# Tuning a helical minibinder against a Bacteroidota transcriptional regulator

The target is a transcriptional regulator from Bacteroidota, or possibly one domain of it.

Target sequence: MKGLTSKEEEIMNYFWHKGPLFVKELLDFYDEPKPHFNTLSTIVRGLEEKGYVSHKAYGKTYQYFAVVSEESFKKRTLRQVIRKYFNSSYLGVVSSLIEEEDISLKELKELIEKVEKGNAEQ

Starting binder: SEEERRRIRRIIRAIIKLIRILERTIRALKREGKLRYNFIIKLFKSLIRSLARRLKKAIEELNQ

Predicted complex (target, then binder):
């Protein structure tokens, strides 16, 4: 799945927290000076092309909504960071310490385990 | 026992190394400055705090 620009991430946060939106409604969340409508519309269509949003037609206009959840996006991002910066020799230690310290880092533990499993498959 | 003390020293070294890896990762993510990394930075800072507590306990056990 293609990555997001900072502007695209900002817009996805509106969809995740505000729900389905027309571009006119998205524009209402911006302070003055507001971005141009066509600029936002172009970005939203790009997000649809990347597979992050879809739309439902209401007459001549589209209402857009997220099809990639915030949780799924965060999980994927964490997985990428772990794969880039961690080796497998310390992932078991991290999992054990998380459980022992009663930290609610369940997503981190799961992703560490997936990285370890992927390495073992090689 | 001497065997138990050797085990505790191994744990201490592993914790220190993991803290250093987490710190390097946080610095790298901050340099990129992307919004999507903010929750990861918070998560890793929390993990470092937990590891620091475990490290303190392990050092105390070794000094008994």
């Amino acid at each position: 799945m293609k990555g997001l620009t900072s502007k695209e991430e900002e817009i996805m946060n509106y969809f995740w927290h505000k729900g389905p939106l027309f571009v006119k409604e998205l524009l209402d969340f911006y302070d003055e000076p507001k971005p141009h409508f066509n600029t936002l519309s172009t970005i939203v269509r790009g997000l649809e092309e990347k597979g992050y949003v879809s739309h439902k037609a209401y007459g001549k206009t589209y209402q857009y909504f997220a099809v990639v959840s915030e949780e799924s996006f965060k999980k994927r991002t964490l997985r990428q960071v772990i794969r880039k910066y961690f080796n497998s020799s310390y992932l078991g230690v991290v999992s054990s310490l998380i459980e022992e310290e009663d930290i609610s880092l369940k997503e981190l533990k799961e992703l560490i385990e997936k990285v370890e499993k992927g390495n073992a498959e090689q | 026992s001497e065997e138990e003390r050797r085990r505790i020293r191994r744990i201490i070294r592993a914790i220190i190394k993991l803290i250093r890896i987490l710190e390097r990762t946080i610095r790298a993510l901050k340099r990129e400055g992307k919004l999507r990394y903010n929750f990861i930075i918070k998560l890793f800072k929390s993990l470092i705090r937990s590891l620091a507590r475990r490290l303190k306990k392990a050092i105390e056990e070794l000094n008994q």

The site is mostly helical. It has a hydrophobic stretch around target L78, V81 and I98, an aromatic patch at Y85, F86 and Y90, and a polar edge near E9. The 64-residue binder meets it with two helices joined by a short loop. All structures and outcomes here are unverified predictions from a model, not measurements.

Each mutant is made from, and compared with, the best design so far, which I call the baseline.

## The aromatic patch and the loop

The I21H/K34R mutant probably binds better than the starting design. On the binder's first helix, H21 keeps the isoleucine's packing against target F86 and Y90 and adds a hydrogen bond to the Y85 backbone. In the loop, K34 has no steady contact, whereas R34 forms a salt bridge with target E9 and hydrogen bonds to S6 and the L4 backbone. Arginine's broad guanidinium group suits such a cluster of acceptors. Either mutation could be responsible, and both enter the baseline.

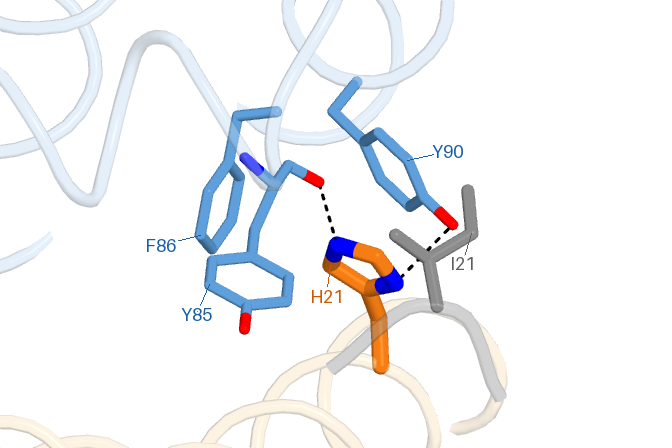
I21H beside target Y85, F86 and Y90, with the old side chain gray, the new one orange and target residues blue. Here and below, any dashes link polar atoms that lie close in one sampled model; the discussion ignores those that don't recur across predictions.

For R34E/F39Y, the predicted change in binding is a decrease. E34 loses all of the arginine's contacts, plausibly because target E9 repels another acid. On the second helix, Y39 still packs against target K74 and adds a hydrogen bond to its backbone, but the pair is a net loss and is dropped.

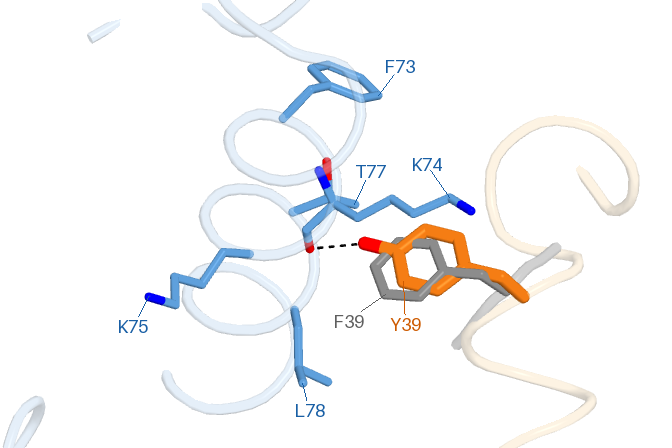
F39Y with target F73, K74, K75, T77 and L78.

## The first helix near target L97

Following I11R, binding is predicted to improve. The local contacts don't explain this: I11 only grazes target L97 and E100, and R11 only grazes L97. Elsewhere, binder A14 gains packing on L97 and binder R54 a salt bridge with target E99, so the benefit may be indirect. R11 joins the baseline.

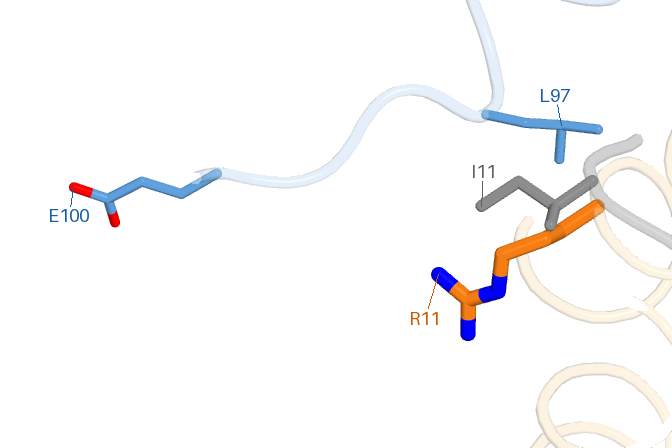
I11R near target L97 and E100.

The binder with L18V is expected to roughly match the baseline. L18 packs on target V94, while the shorter, branched valine touches V93, V94 and L97. Binder E32 gains a hydrogen bond to target Y85, but H21 loses one to Y90 and A14 comes off L97. The gains and losses appear to cancel, and the baseline keeps its leucine.

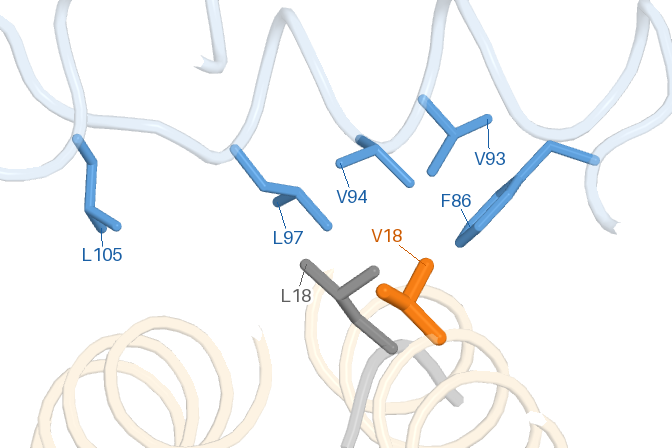
L18V among target F86, V93, V94, L97 and L105.

## The hydrophobic middle and its borders

L29F/L35F/I40T/L51Q comes out as highly unfavorable for predicted binding. The model cannot place this mutant with confidence, so only the old contacts can guide us. Binder I40 packs on target T77, L78 and V81, and L29 on V81. A small polar threonine and a bulky phenylalanine could each upset that fit. L35, against target E10, and L51, just brushing L97, change too, so the cause stays open.

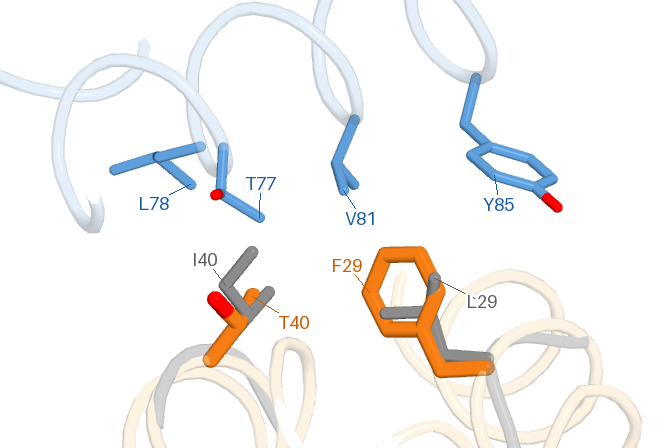
I40T and L29F with target T77, L78, V81 and Y85, the mutant laid onto the earlier design's pose.

H21A/R24D/R34K/F44L is modelled to engage the target far less strongly than the baseline, again without a reliable pose. The mutations remove the binder side chains that hydrogen-bond to target Y85 and Y90 (H21 and R24) and the arginine that reaches E9. They also shrink F44, which lies on target L78, V81 and F86. Any of these could matter.

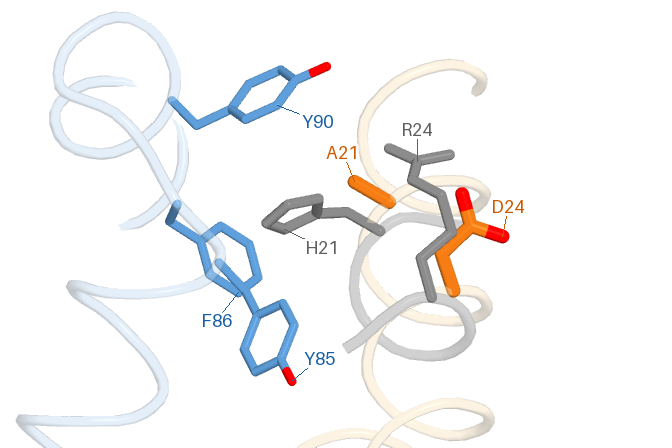
H21A and R24D beside target Y85, F86 and Y90.

The L29M/L35G/F39L/L47F mutant probably binds much worse. Binder M29 still touches target V81, and F47 adds target L108 to the leucine's contact with L105. The loop end rearranges, though. G35 loses the backbone hydrogen bond to target E9 and the packing on E10, while L39 shifts toward E9, W16 and F73. Binder R34 also loses its bond to the target's L4 backbone. A flexible glycine may loosen the start of the second helix, but it is not tested alone.

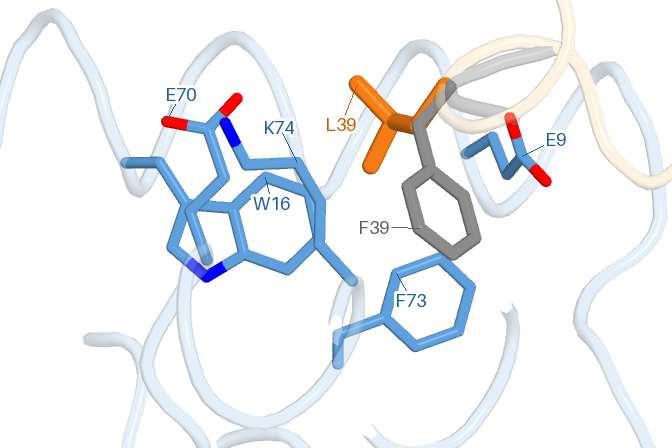
F39L with target E9, W16, E70, F73 and K74, the old binder laid onto the new pose.

Binding is computed to increase with L18V/Y37F/L47F/A52S. Where L47 touches only target L105, F47 now spans V94, L97, I98, L105 and L108, a hydrophobic pocket well suited to a ring. Binder L43 also gains L105 and L108. V18 packs on target V94 and L97, F37 keeps the tyrosine's contacts with T77 and V81, and position 52 stays off the interface. F47 is the tempting explanation, but it is not isolated, and it also appears in the previous, poorer mutant. All four mutations are carried forward.

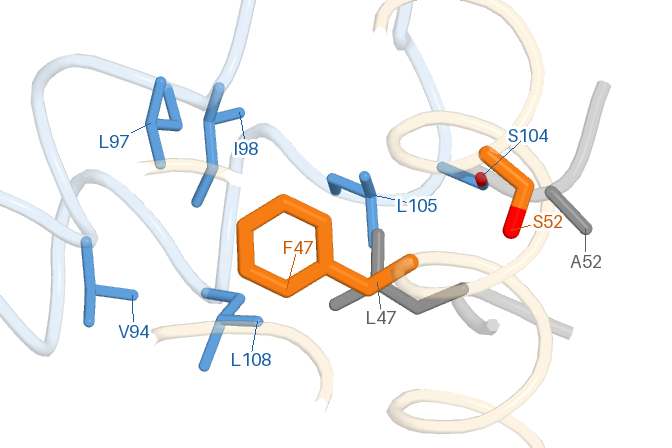
L47F and A52S with target V94, L97, I98, S104, L105 and L108.

## Around target E9 and the L105 pocket

After R34M, predicted binding is reduced. Methionine still lies against target T5, S6 and E9, but cannot make the salt bridge or the hydrogen bonds to S6 and L4. Binder R36 picks up the L4 backbone, apparently without making up the difference. As a single mutation, this is good evidence that position 34 needs arginine's polar head as well as its reach.

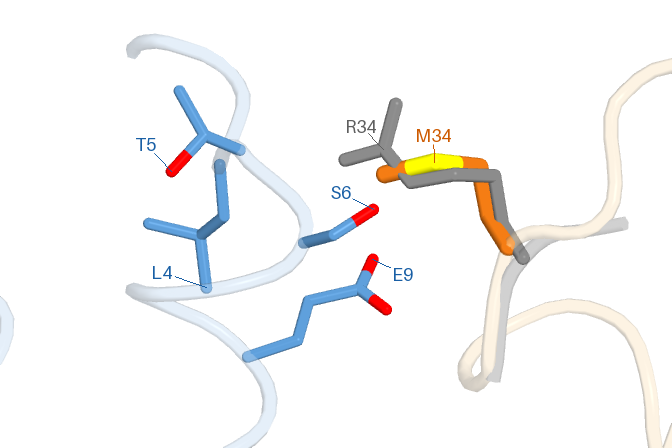
R34M against target L4, T5, S6 and E9.

The binder with L29V/R36V/F39W/R53Q is predicted to fall short of the baseline. V36 keeps the backbone hydrogen bond to target E9 and the packing on F73 and T77, but gives up the salt bridge, a plausible cost. W39 contacts target K74 and L78 just as the phenylalanine does. V29 touches target Y85 as well as V81, though binder I40 slips off V81. Q53 loses only a faint contact with target D102.

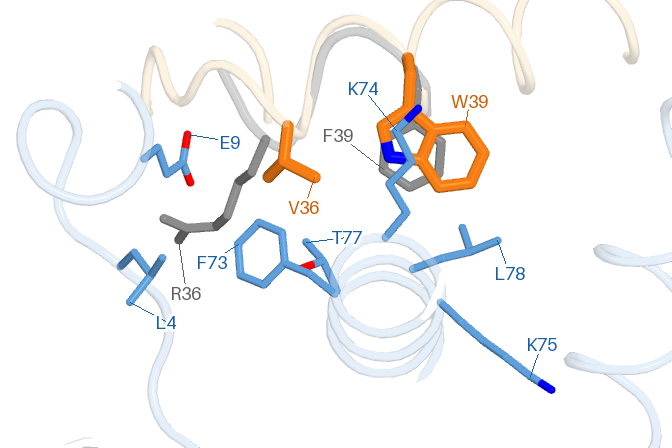
R36V and F39W with target L4, E9, F73, K74, K75, T77 and L78.

R34Y/F47L is very unfavorable for binding in the model. Tyrosine finds no steady partner at the target's polar edge, and binder L35 and R36 lose their backbone hydrogen bonds to E9. L47 retains target I98 and L105 but no longer reaches V94, L97 or L108. Both ends of the interface suffer, and their shares can't be separated.

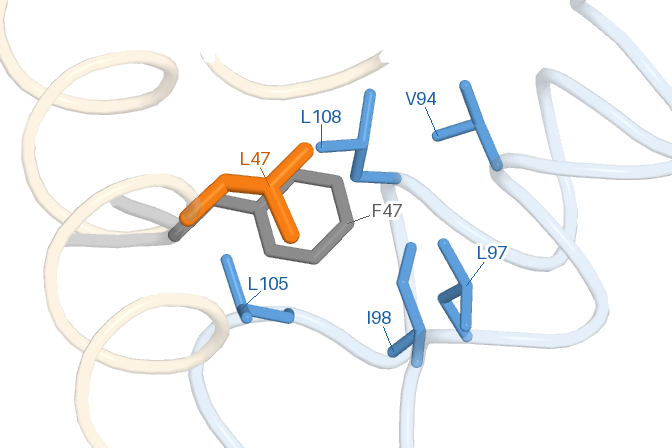
F47L among target V94, L97, I98, L105 and L108.

## The second helix and its neighbors

The R36S/S50P mutant is expected to engage the target much less strongly than the baseline, and no dependable pose emerges. Serine lacks the charge and length that let binder R36 pair with target E9 and pack on F73 and T77. Proline removes the hydroxyl with which binder S50 bonds to target D102. It also has no backbone NH, so it may kink the helix close to F47.

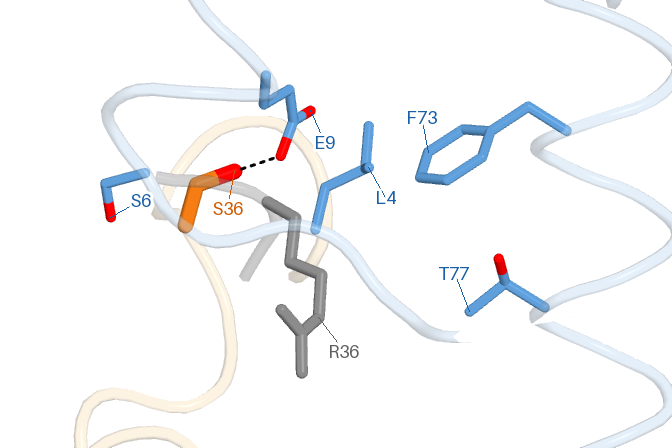
R36S with target L4, S6, E9, F73 and T77.

E32V/L51W probably binds far worse. At the end of the first helix, valine can make neither E32's salt bridge with target K84 nor its hydrogen bond to Y85. W51, despite its size, loses the leucine's packing on target L97 and finds no steady replacement. Binder F47 also comes off L97, F44 off L108 and S50 off D102, which suggests that the second helix sits less well.

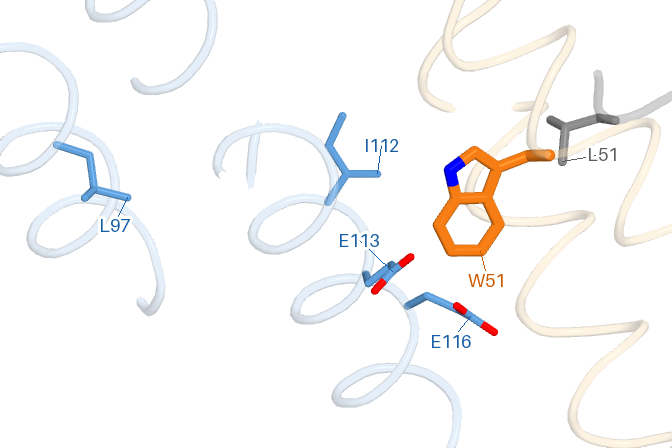
L51W with target L97, I112, E113 and E116.

## The edges of the site and the packing between them

The modelled change in binding for A14E/H21R/R34K/F47L is a large decrease. On the first helix, E14 gains packing on target V93, and R21 reproduces the histidine's contacts with Y85, F86 and Y90. The visible losses lie elsewhere. K34 has no steady contact, as in the starting design, so positive charge alone seems insufficient there. L47 again reaches only target I98 and L105, while binder L43 loses L105 and F44 loses L108.

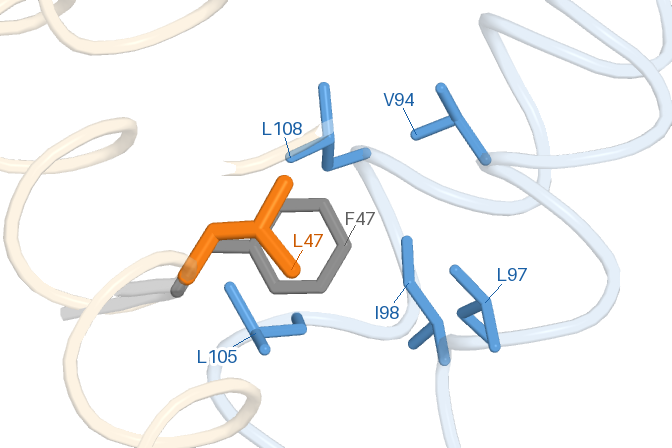
F47L in the pocket lined by target V94, L97, I98, L105 and L108.

Following L29A/E32N/R34N/L51M, binding is predicted to drop sharply, and the binder's placement becomes uncertain. The neutral asparagines cannot replace the salt bridges from binder E32 to target K84 and from R34 to target E9. Alanine shortens the side chain resting on target V81, and methionine replaces the one on L97. Losing both charge pairs is a reasonable but unproven explanation.

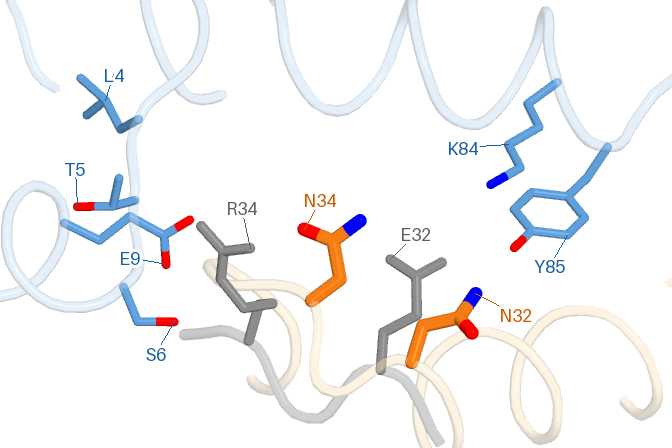
R34N and E32N with target L4, T5, S6, E9, K84 and Y85, the mutant laid onto the earlier design's pose.

The binder with R13A/H21R/R27K/L35P is computed to trail the baseline by a wide margin. Positions 13 and 27 have no steady target contact before or after. R21 still packs on target F86 and Y90, but hydrogen-bonds to Y90 instead of the Y85 backbone. P35 loses both the packing on target E10 and the backbone hydrogen bond to E9, which proline cannot donate. The glycine tried here loses the same contacts, though neither is tested alone.

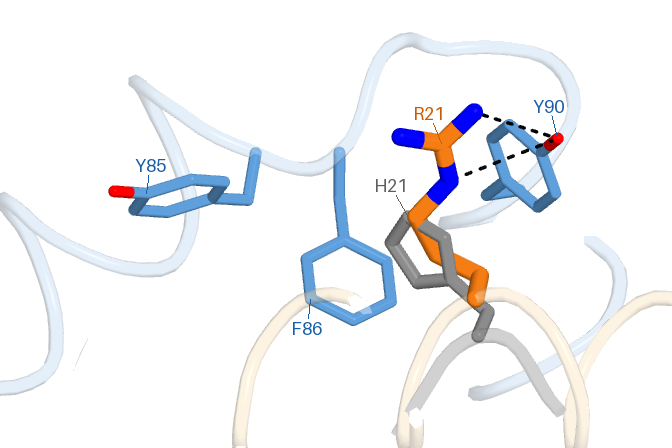
H21R beside target Y85, F86 and Y90.

L29Y/E32M/F39M/L43T is strongly unfavorable for predicted binding and yields no convincing pose. Binder L43 packs on target L78, L105 and L108, where a shorter, polar threonine would probably fit poorly. The mutant also loses the acid facing target K84, loses the ring on K74 and L78, and puts a larger side chain beside V81. No single cause can be picked out.

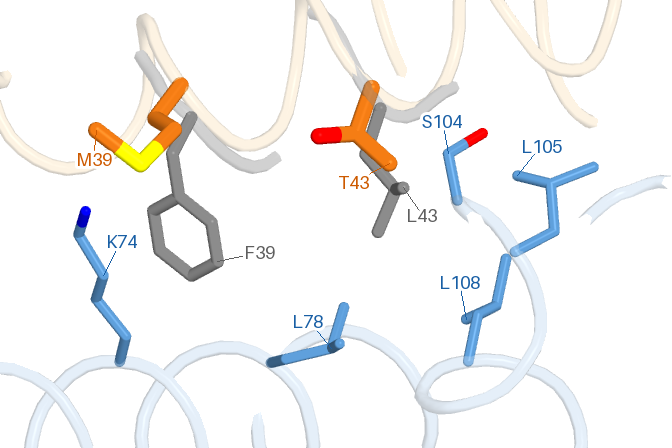
L43T and F39M with target K74, L78, S104, L105 and L108, the mutant laid onto the earlier design's pose.

## What this target wants

The best design carries I11R/L18V/I21H/K34R/Y37F/L47F/A52S. It is predicted to bind far better than the start, with a confidently modelled interface.

Final binder: SEEERRRIRRRIRAIIKVIRHLERTIRALKREGRLRFNFIIKLFKSFIRSLSRRLKKAIEELNQ

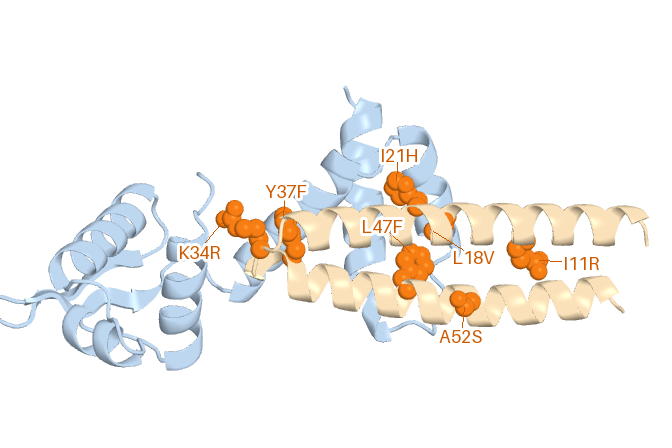
The final complex, with the target pale blue, the binder pale orange and side chains that differ from the start as orange spheres.

The predictions favor a hydrophobic center held by polar contacts at its edges. In the center, binder L29, F37, F39, I40, L43 and F44 cover the target surface around T77, L78 and V81. F47 fills the pocket between target V94, L97, I98, L105 and L108 more fully than leucine does. Position 18 accepts leucine or valine.

At the edges, the best-supported preference is arginine at binder position 34, facing target L4, S6 and E9. The predictions also favor L35 and R36 beside E9, an acid at 32 for K84 and Y85, and histidine at 21 for the aromatic patch, although that evidence comes from combined mutations. Binder S50 and R54 pair with target D102, and R11 helps for reasons that remain unclear.

The predictions argue against replacing R34, even with a side chain that still packs there. With less certainty, they also disfavor removing the other salt bridges, putting small polar residues at 40 or 43, placing tryptophan at 51, and introducing glycine or proline into the second helix.